Side-chain changes in a minibinder against dihydroorotase

The target was dihydroorotase from Gemmatimonadota.

Target sequence: MTTTVRVFVNGRGLDAPAGGTALDAVSVHSSADAAAVHEGRLLVTDSRGLPVPADTPLFNGALFRLIPNRERDAADPATQFDS

Starting minibinder sequence: QIAIIFKIYFSIHELLRKAGAKKLIRELERIFFQALRLIENFPEDFNIIFRQFLTDMIDLLSEAEKKADDKDPEGKKEIRKLKKELKIRLKENQ

Here is the predicted structure of the unmutated complex.
């Protein structure tokens, strides 16, 4: 049996695996958002709004927010060919 | 017991207001209302939310302490005292 920790993602309380990471908590919250974090389209921030690594260890009361990664806009062309 | 969160908020707010630390006051307010919203929505999680609030307040006071060195050495002493009081309270919340 795996113990859980109580965490908050975007103001929503959830239980994530003990010994897990911020990405695991985001995965419980939304698989689409977890994919966005993995692909670098979303950043994970702590309770103070400072970006943290996706592999940040979880603890009871960990608070995360998801924000757009705006630094990718200019350097990330969508596609290299027409239709 | 939400009264303690208000007491801590007002203590820190007064210190920051006397120091003229407007950026830190805005951060204090955001963190305070973040905690209140979580308590309102998840009252059974009060202790966990309170621990995170204390941790954030200690971090904010550490940042204020660094900046107070140039402007107000007596204010720096008051920040250190309040920071120690919050650390004791955080340990007691265990």
């Amino acid at each position: 049996m795996t113990t859980t920790v109580r965490v908050f993602v975007n103001g929503r309380g959830l239980d994530a695996p003990a010994g897990g990471t911020a990405l695991d908590a985001v995965s419980v919250h939304s698989s689409a958002d977890a994919a966005a974090v993995h692909e670098g389209r979303l950043l994970v921030t702590d309770s103070r709004g400072l970006p943290v690594p996706a592999d940040t260890p979880l603890f009871n009361g960990a608070l995360f927010r998801l924000i757009p990664n705006r630094e990718r806009d200019a350097a990330d062309p969508a596609t290299q060919f027409d239709s | 017991q939400i009264a303690i969160i208000f007491k801590i908020y007002f203590s820190i707010h007064e210190l920051l207001r006397k120091a003229g630390a407007k950026k830190l006051i805005r951060e204090l307010e955001r963190i305070f209302f973040q905690a209140l919203r979580l308590i309102e929505n998840f009252p059974e999680d009060f202790n966990i939310i309170f621990r995170q609030f204390l941790t954030d307040m200690i971090d904010l006071l550490s940042e204020a302490e660094k900046k107070a060195d140039d402007k107000d050495p007596e204010g720096k002493k008051e920040i250190r005292k309040l920071k120690k009081e919050l650390k004791i309270r955080l340990k007691e919340n265990q």

All structures and outcomes described here came from computation, and none was measured in an experiment.

1. The first variant carried L38F. In the binder's second helix, L38 rested against F8, G11 and L63 of the target. The change left the binder's predicted hold far looser than at the start, so the starting sequence remained the working design. The variant could not be placed reliably on the target, which left no new contacts to inspect. A rigid aromatic ring may have been too bulky for the space that leucine filled.

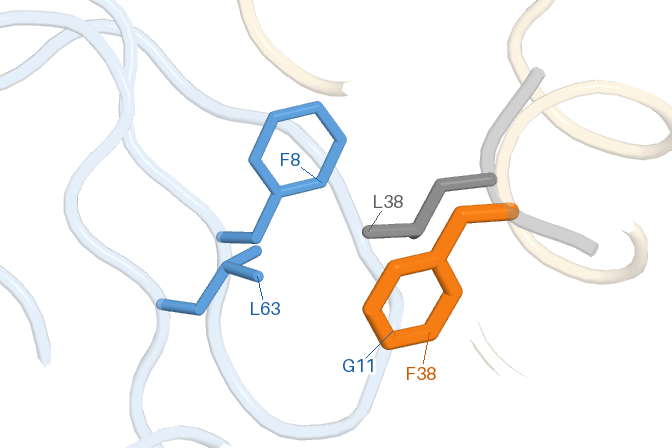
L38F beside target F8, G11 and L63, with the old side chain in gray, the new one in orange and the target's residues in blue. The close-ups each come from a single predicted structure, whose polar contacts are dashed; only those that persist from model to model count as bonds in the text.

2. Next came F42I/D45E, both in a binder loop. F42 lay against target F8, R12 and G13, while D45 touched target R6 and F8 and formed a salt bridge with that arginine. With these changes in place, the binder was predicted to underperform the working design badly. No dependable arrangement of the complex emerged. Losing the flat ring or lengthening the acidic side chain could each have spoiled the fit.

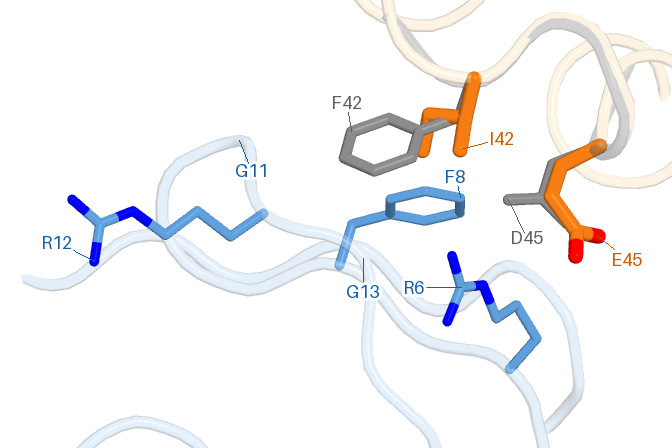
F42I/D45E overlaid on the earlier design's pose, with target R6, F8, G11, R12 and G13.

3. Q34N/I48A shortened a side chain on each of two helices. Binder Q34, in the second helix, hydrogen-bonded to the backbone of target S47 and touched target L63. Binder I48, in the third, leaned on target R6 and G61. The pair sharply weakened predicted affinity, and the binder's position became uncertain. Asparagine might have fallen short of the backbone, and alanine might have left a gap, but their effects could not be separated.

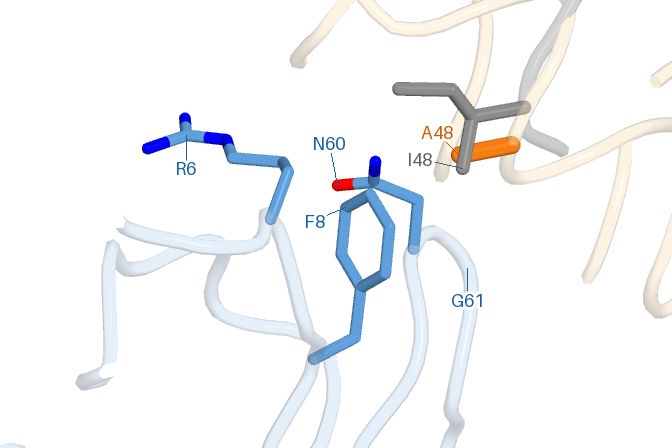
I48A with target R6, F8, N60 and G61.

4. D45N replaced the binder's acidic partner for target R6 with a neutral amide of nearly the same shape. Modelled binding deteriorated severely versus the working design, with no trustworthy bound structure. Because the side chain kept its size, the likeliest cause was the loss of the negative charge facing the arginine.

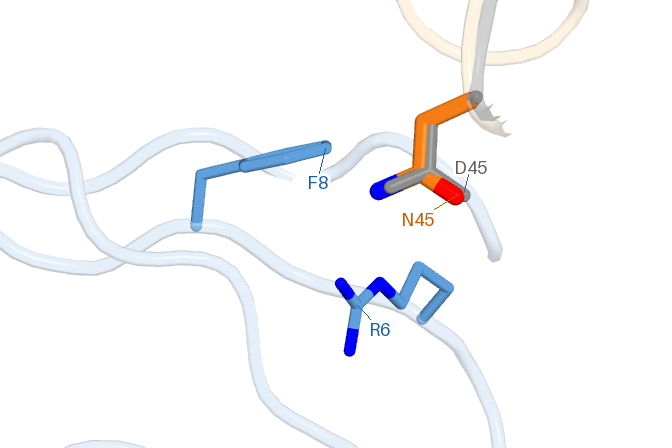
D45N superimposed on the earlier design's pose, beside target R6 and F8.

5. F42T put a small polar residue where the binder's ring had covered target F8, R12 and G13. This sequence was predicted to bind much more loosely than the working design. Where it would sit was unclear. Threonine, short and branched close to the backbone, probably could not replace the broad surface that phenylalanine offered to this patch.

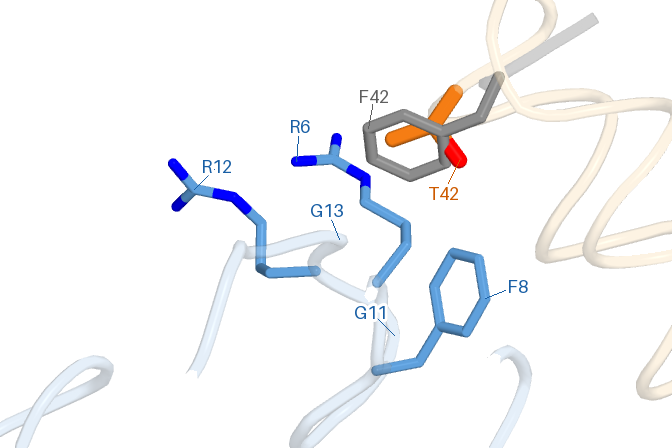
F42T with target R6, F8, G11, R12 and G13.

6. I48S changed only the binder isoleucine that met target R6 and G61. It left the computed grip far looser than that of the working design, and the complex had no well-defined geometry. An isoleucine can pack against the hydrocarbon part of an arginine and the exposed backbone of a glycine. Serine was presumably too small and polar for that job.

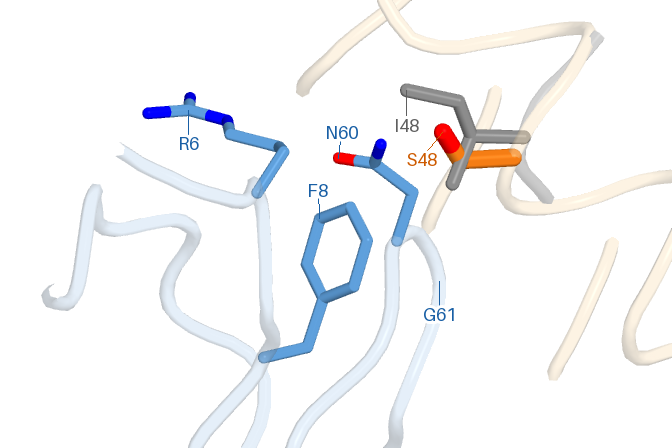
I48S near target R6, F8, N60 and G61.

7. Q34L/Q52Y replaced two binder glutamines that hydrogen-bonded to target S47, Q34 from the second helix and Q52 from the third. With both changes in place, the binder fell far below the working design in the prediction. Its contacts could not be read with confidence. Leucine has no side-chain group for hydrogen bonding, and tyrosine might have crowded the surface, so either could have been responsible.

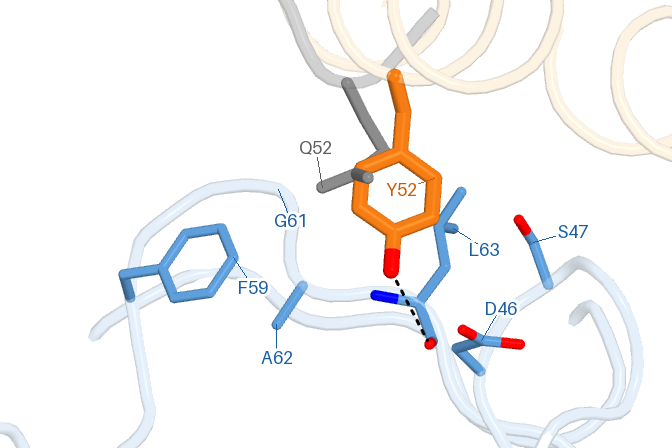
Q52Y among target D46, S47, F59, G61, A62 and L63.

8. I48A/I49V trimmed neighbors in the binder's third helix, where I48 contacted target R6 and G61 and I49 contacted target F8. The changes greatly weakened expected affinity, and no convincing placement was found. Both replacements were still nonpolar, which suggested that this region needed enough side-chain volume as well as hydrophobic character.

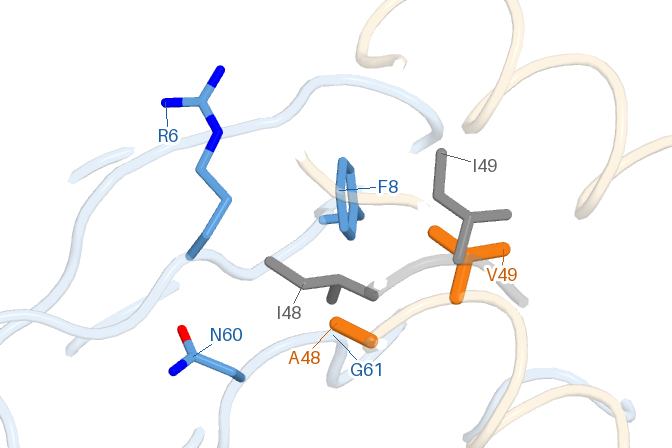
I48A/I49V with target R6, F8, N60 and G61.

9. L38M/Q52N altered the binder leucine that sat against target F8, G11 and L63, along with the glutamine bonded to target S47. Predicted binding deteriorated steeply versus the working design, leaving the interface unresolved. Flexible, unbranched methionine may have filled the leucine's space poorly, or asparagine may have lacked the reach of glutamine.

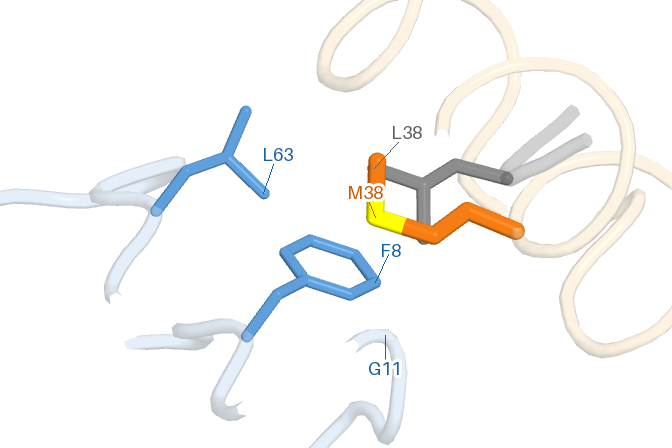
L38M beside target F8, G11 and L63.

10. D45L placed a hydrocarbon side chain where the binder's aspartate had met target R6 and F8. The sequence containing it was computed to bind far more loosely than the working design, and it gave no reliable complex. Leucine might suit a neighboring phenylalanine, but it cannot form a salt bridge. As with D45N, the missing charge was a plausible explanation.

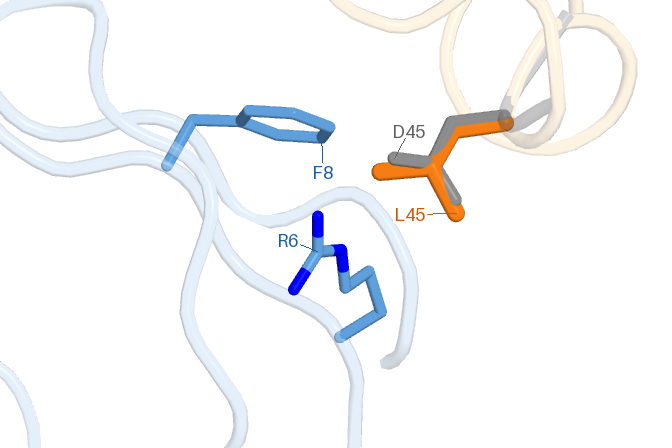
D45L laid over the earlier design's pose, with target R6 and F8.

11. D45L/D56N combined that replacement of the partner of target R6 with a change to binder D56, which hydrogen-bonded to target S47 from the third helix. The pair left the predicted hold much looser than the working design's, with the binding mode uncertain. Since D45L had been very damaging alone, this variant said little about binder position 56.

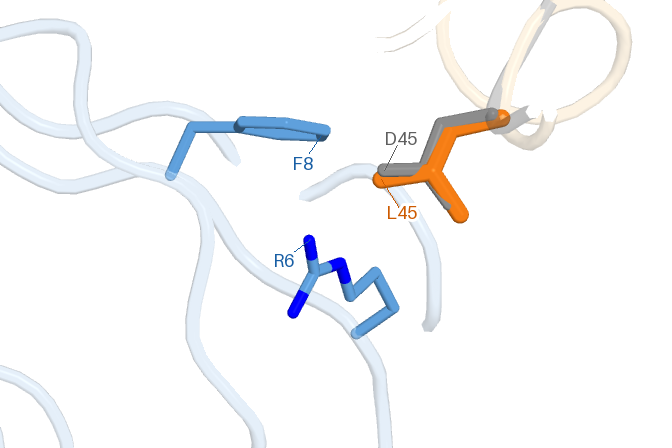
D45L from the paired variant, overlaid on the earlier design's pose beside target R6 and F8.

12. E63W exchanged a glutamate in the binder's third helix, salt-bridged to target R48, for tryptophan. With it in place, the binder was predicted to underperform the working design, though less drastically than the preceding variants. W63 made no lasting contact with the target, and binder D59 picked up a salt bridge to R48. That substitute pairing apparently did not make up for the one removed.

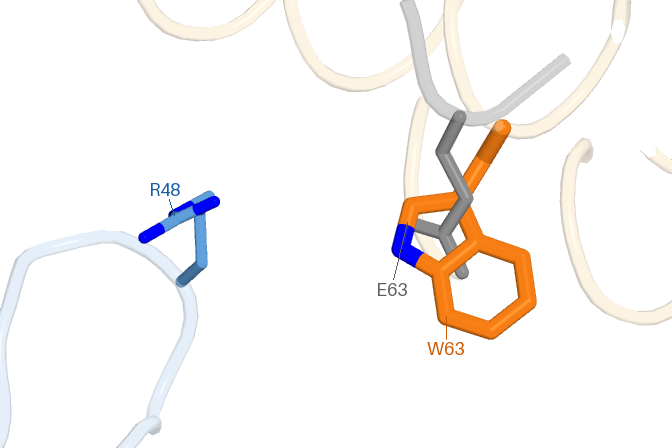
E63W and target R48.

13. D45Q offered a longer, neutral amide in place of the binder aspartate that touched target F8 and paired with target R6. It weakened modelled affinity severely, and the binder could not be positioned with any certainty. Asparagine, leucine and glutamine had now each fared poorly as single changes, pointing to a need for the carboxylate that neither polarity nor packing could meet.

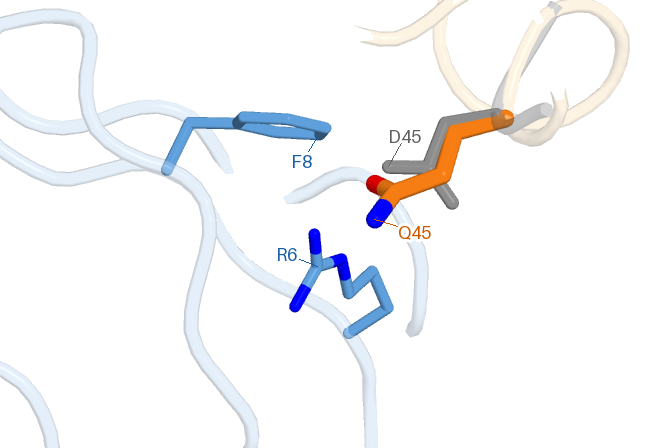
D45Q superimposed on the earlier design's pose, near target R6 and F8.

14. E27Q removed the charge from binder E27, a second-helix residue that formed a salt bridge with target R48. Predicted binding improved, and this variant became the working design. Q27 still lay against R48. Binder I31 also came into contact with that arginine, and binder Q52 with target F59 and G61. Meanwhile, binder R30 lost its hydrogen bond to the backbone of R48, and binder Q34 lost touch with target L63. Because R48 had another acidic partner in binder E63, the charge at position 27 may have been dispensable, and its removal may have let the helices settle more favorably.

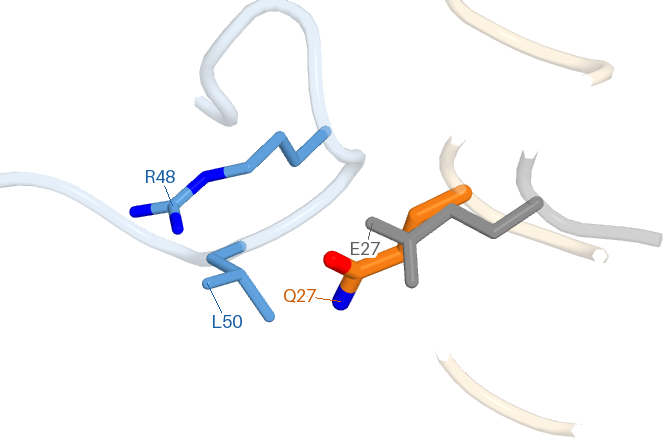
E27Q with target R48 and L50.

15. F42I/I49K was made with Q27 retained. Both original binder residues touched target F8, and F42 also reached target R12 and G13. The resulting sequence was expected to bind far more loosely than the working design and was set aside. No credible bound arrangement was available to show why. Removing the ring could have cost packing, and a lysine beside F8 could have forced a charge into nonpolar surroundings.

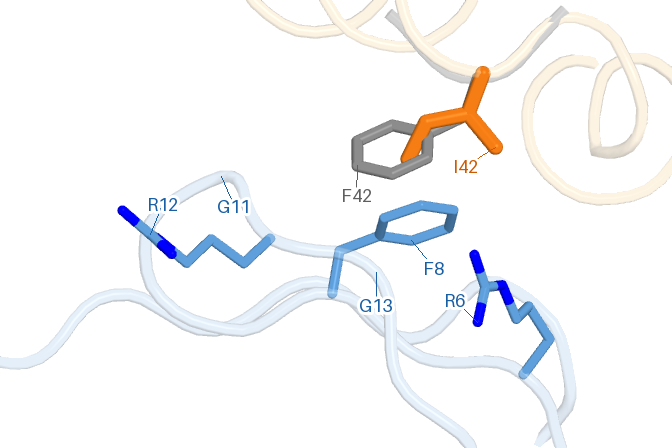
F42I overlaid on the earlier design's pose, among target R6, F8, G11, R12 and G13.

16. F42Y/L60I added a hydroxyl to the binder ring lying on target F8, R12 and G13, and changed a third-helix leucine that had no persistent target contact. The pair left the predicted hold tighter, and both changes joined E27Q in the working design. Y42 preserved the ring's contacts and added a hydrogen bond to the backbone of target G13, while binder I60 only grazed target R48. The new bond was an appealing explanation, since tyrosine supplied it without giving up the aromatic surface, but neither change was tested alone.

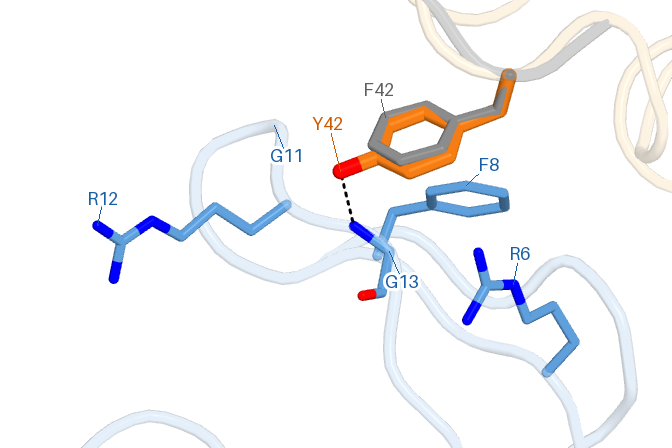
F42Y with target R6, F8, G11, R12 and G13.

17. L28I/Q52K changed binder L28, a second-helix residue without a stable target contact, and binder Q52, which by then rested on target F59 and G61. With these in place, the binder was predicted to outperform the working design, and both were kept. K52 retained those contacts and also reached target L63. Binder I28 stayed out of steady contact, while binder I60 now packed against target R48. Lysine's long hydrocarbon stem may have suited this largely nonpolar patch, where it formed no salt bridge. An indirect contribution from L28I remained possible.

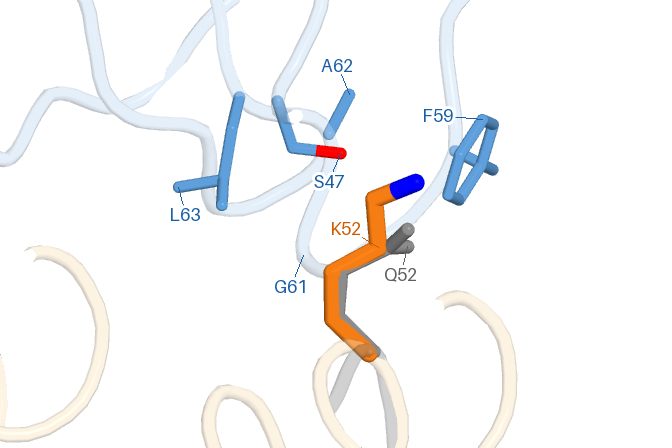
Q52K among target S47, F59, G61, A62 and L63.

The best design overall carried E27Q/L28I/F42Y/Q52K/L60I. It was predicted to bind far better than the starting design, and its interface was modelled with confidence.

Final sequence: QIAIIFKIYFSIHELLRKAGAKKLIRQIERIFFQALRLIENYPEDFNIIFRKFLTDMIDILSEAEKKADDKDPEGKKEIRKLKKELKIRLKENQ

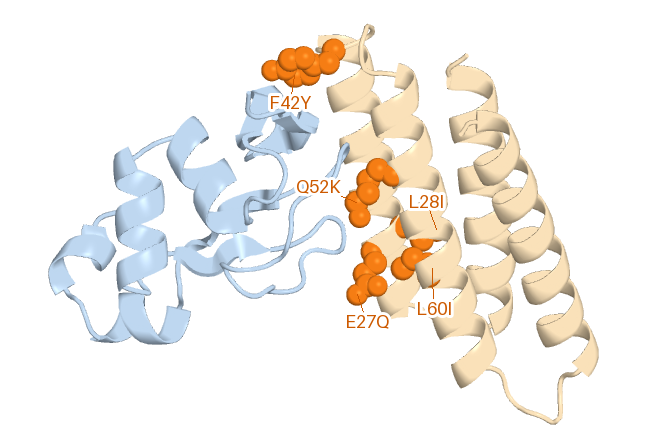
The whole final complex, with the target in pale blue, the binder in pale orange and the side chains that differ from the start as orange spheres.

Around target F8, the predictions favored closely fitted nonpolar side chains on the binder: leucine at 38, isoleucines at 48 and 49, and an aromatic ring at 42, where tyrosine could also bond to the backbone of target G13. Next to that cluster, they favored aspartate at binder position 45, paired with target R6. At binder position 52, the best design laid a long lysine across target F59, G61 and L63, although that change was never isolated.

At the target loop containing S47 and R48, the favored design combined polar contacts with packing. Binder R30, Q34 and D56 hydrogen-bonded to S47, with binder I31 resting against it. Target R48 received a salt bridge from binder E63, a hydrogen bond from binder Q27 and nonpolar contact from binder I60. Salt bridges therefore differed in value, since a neutral amide improved predicted binding at binder position 27 and greatly weakened it at 45.

The clearest things to avoid in the binder, according to the predictions, were a neutral residue at 45, a small polar residue at 42 or 48, phenylalanine at 38 and tryptophan in place of E63. Replacing Q34, putting valine or lysine at 49, or putting tyrosine or asparagine at 52 also looked unfavorable, but that evidence came only from paired changes.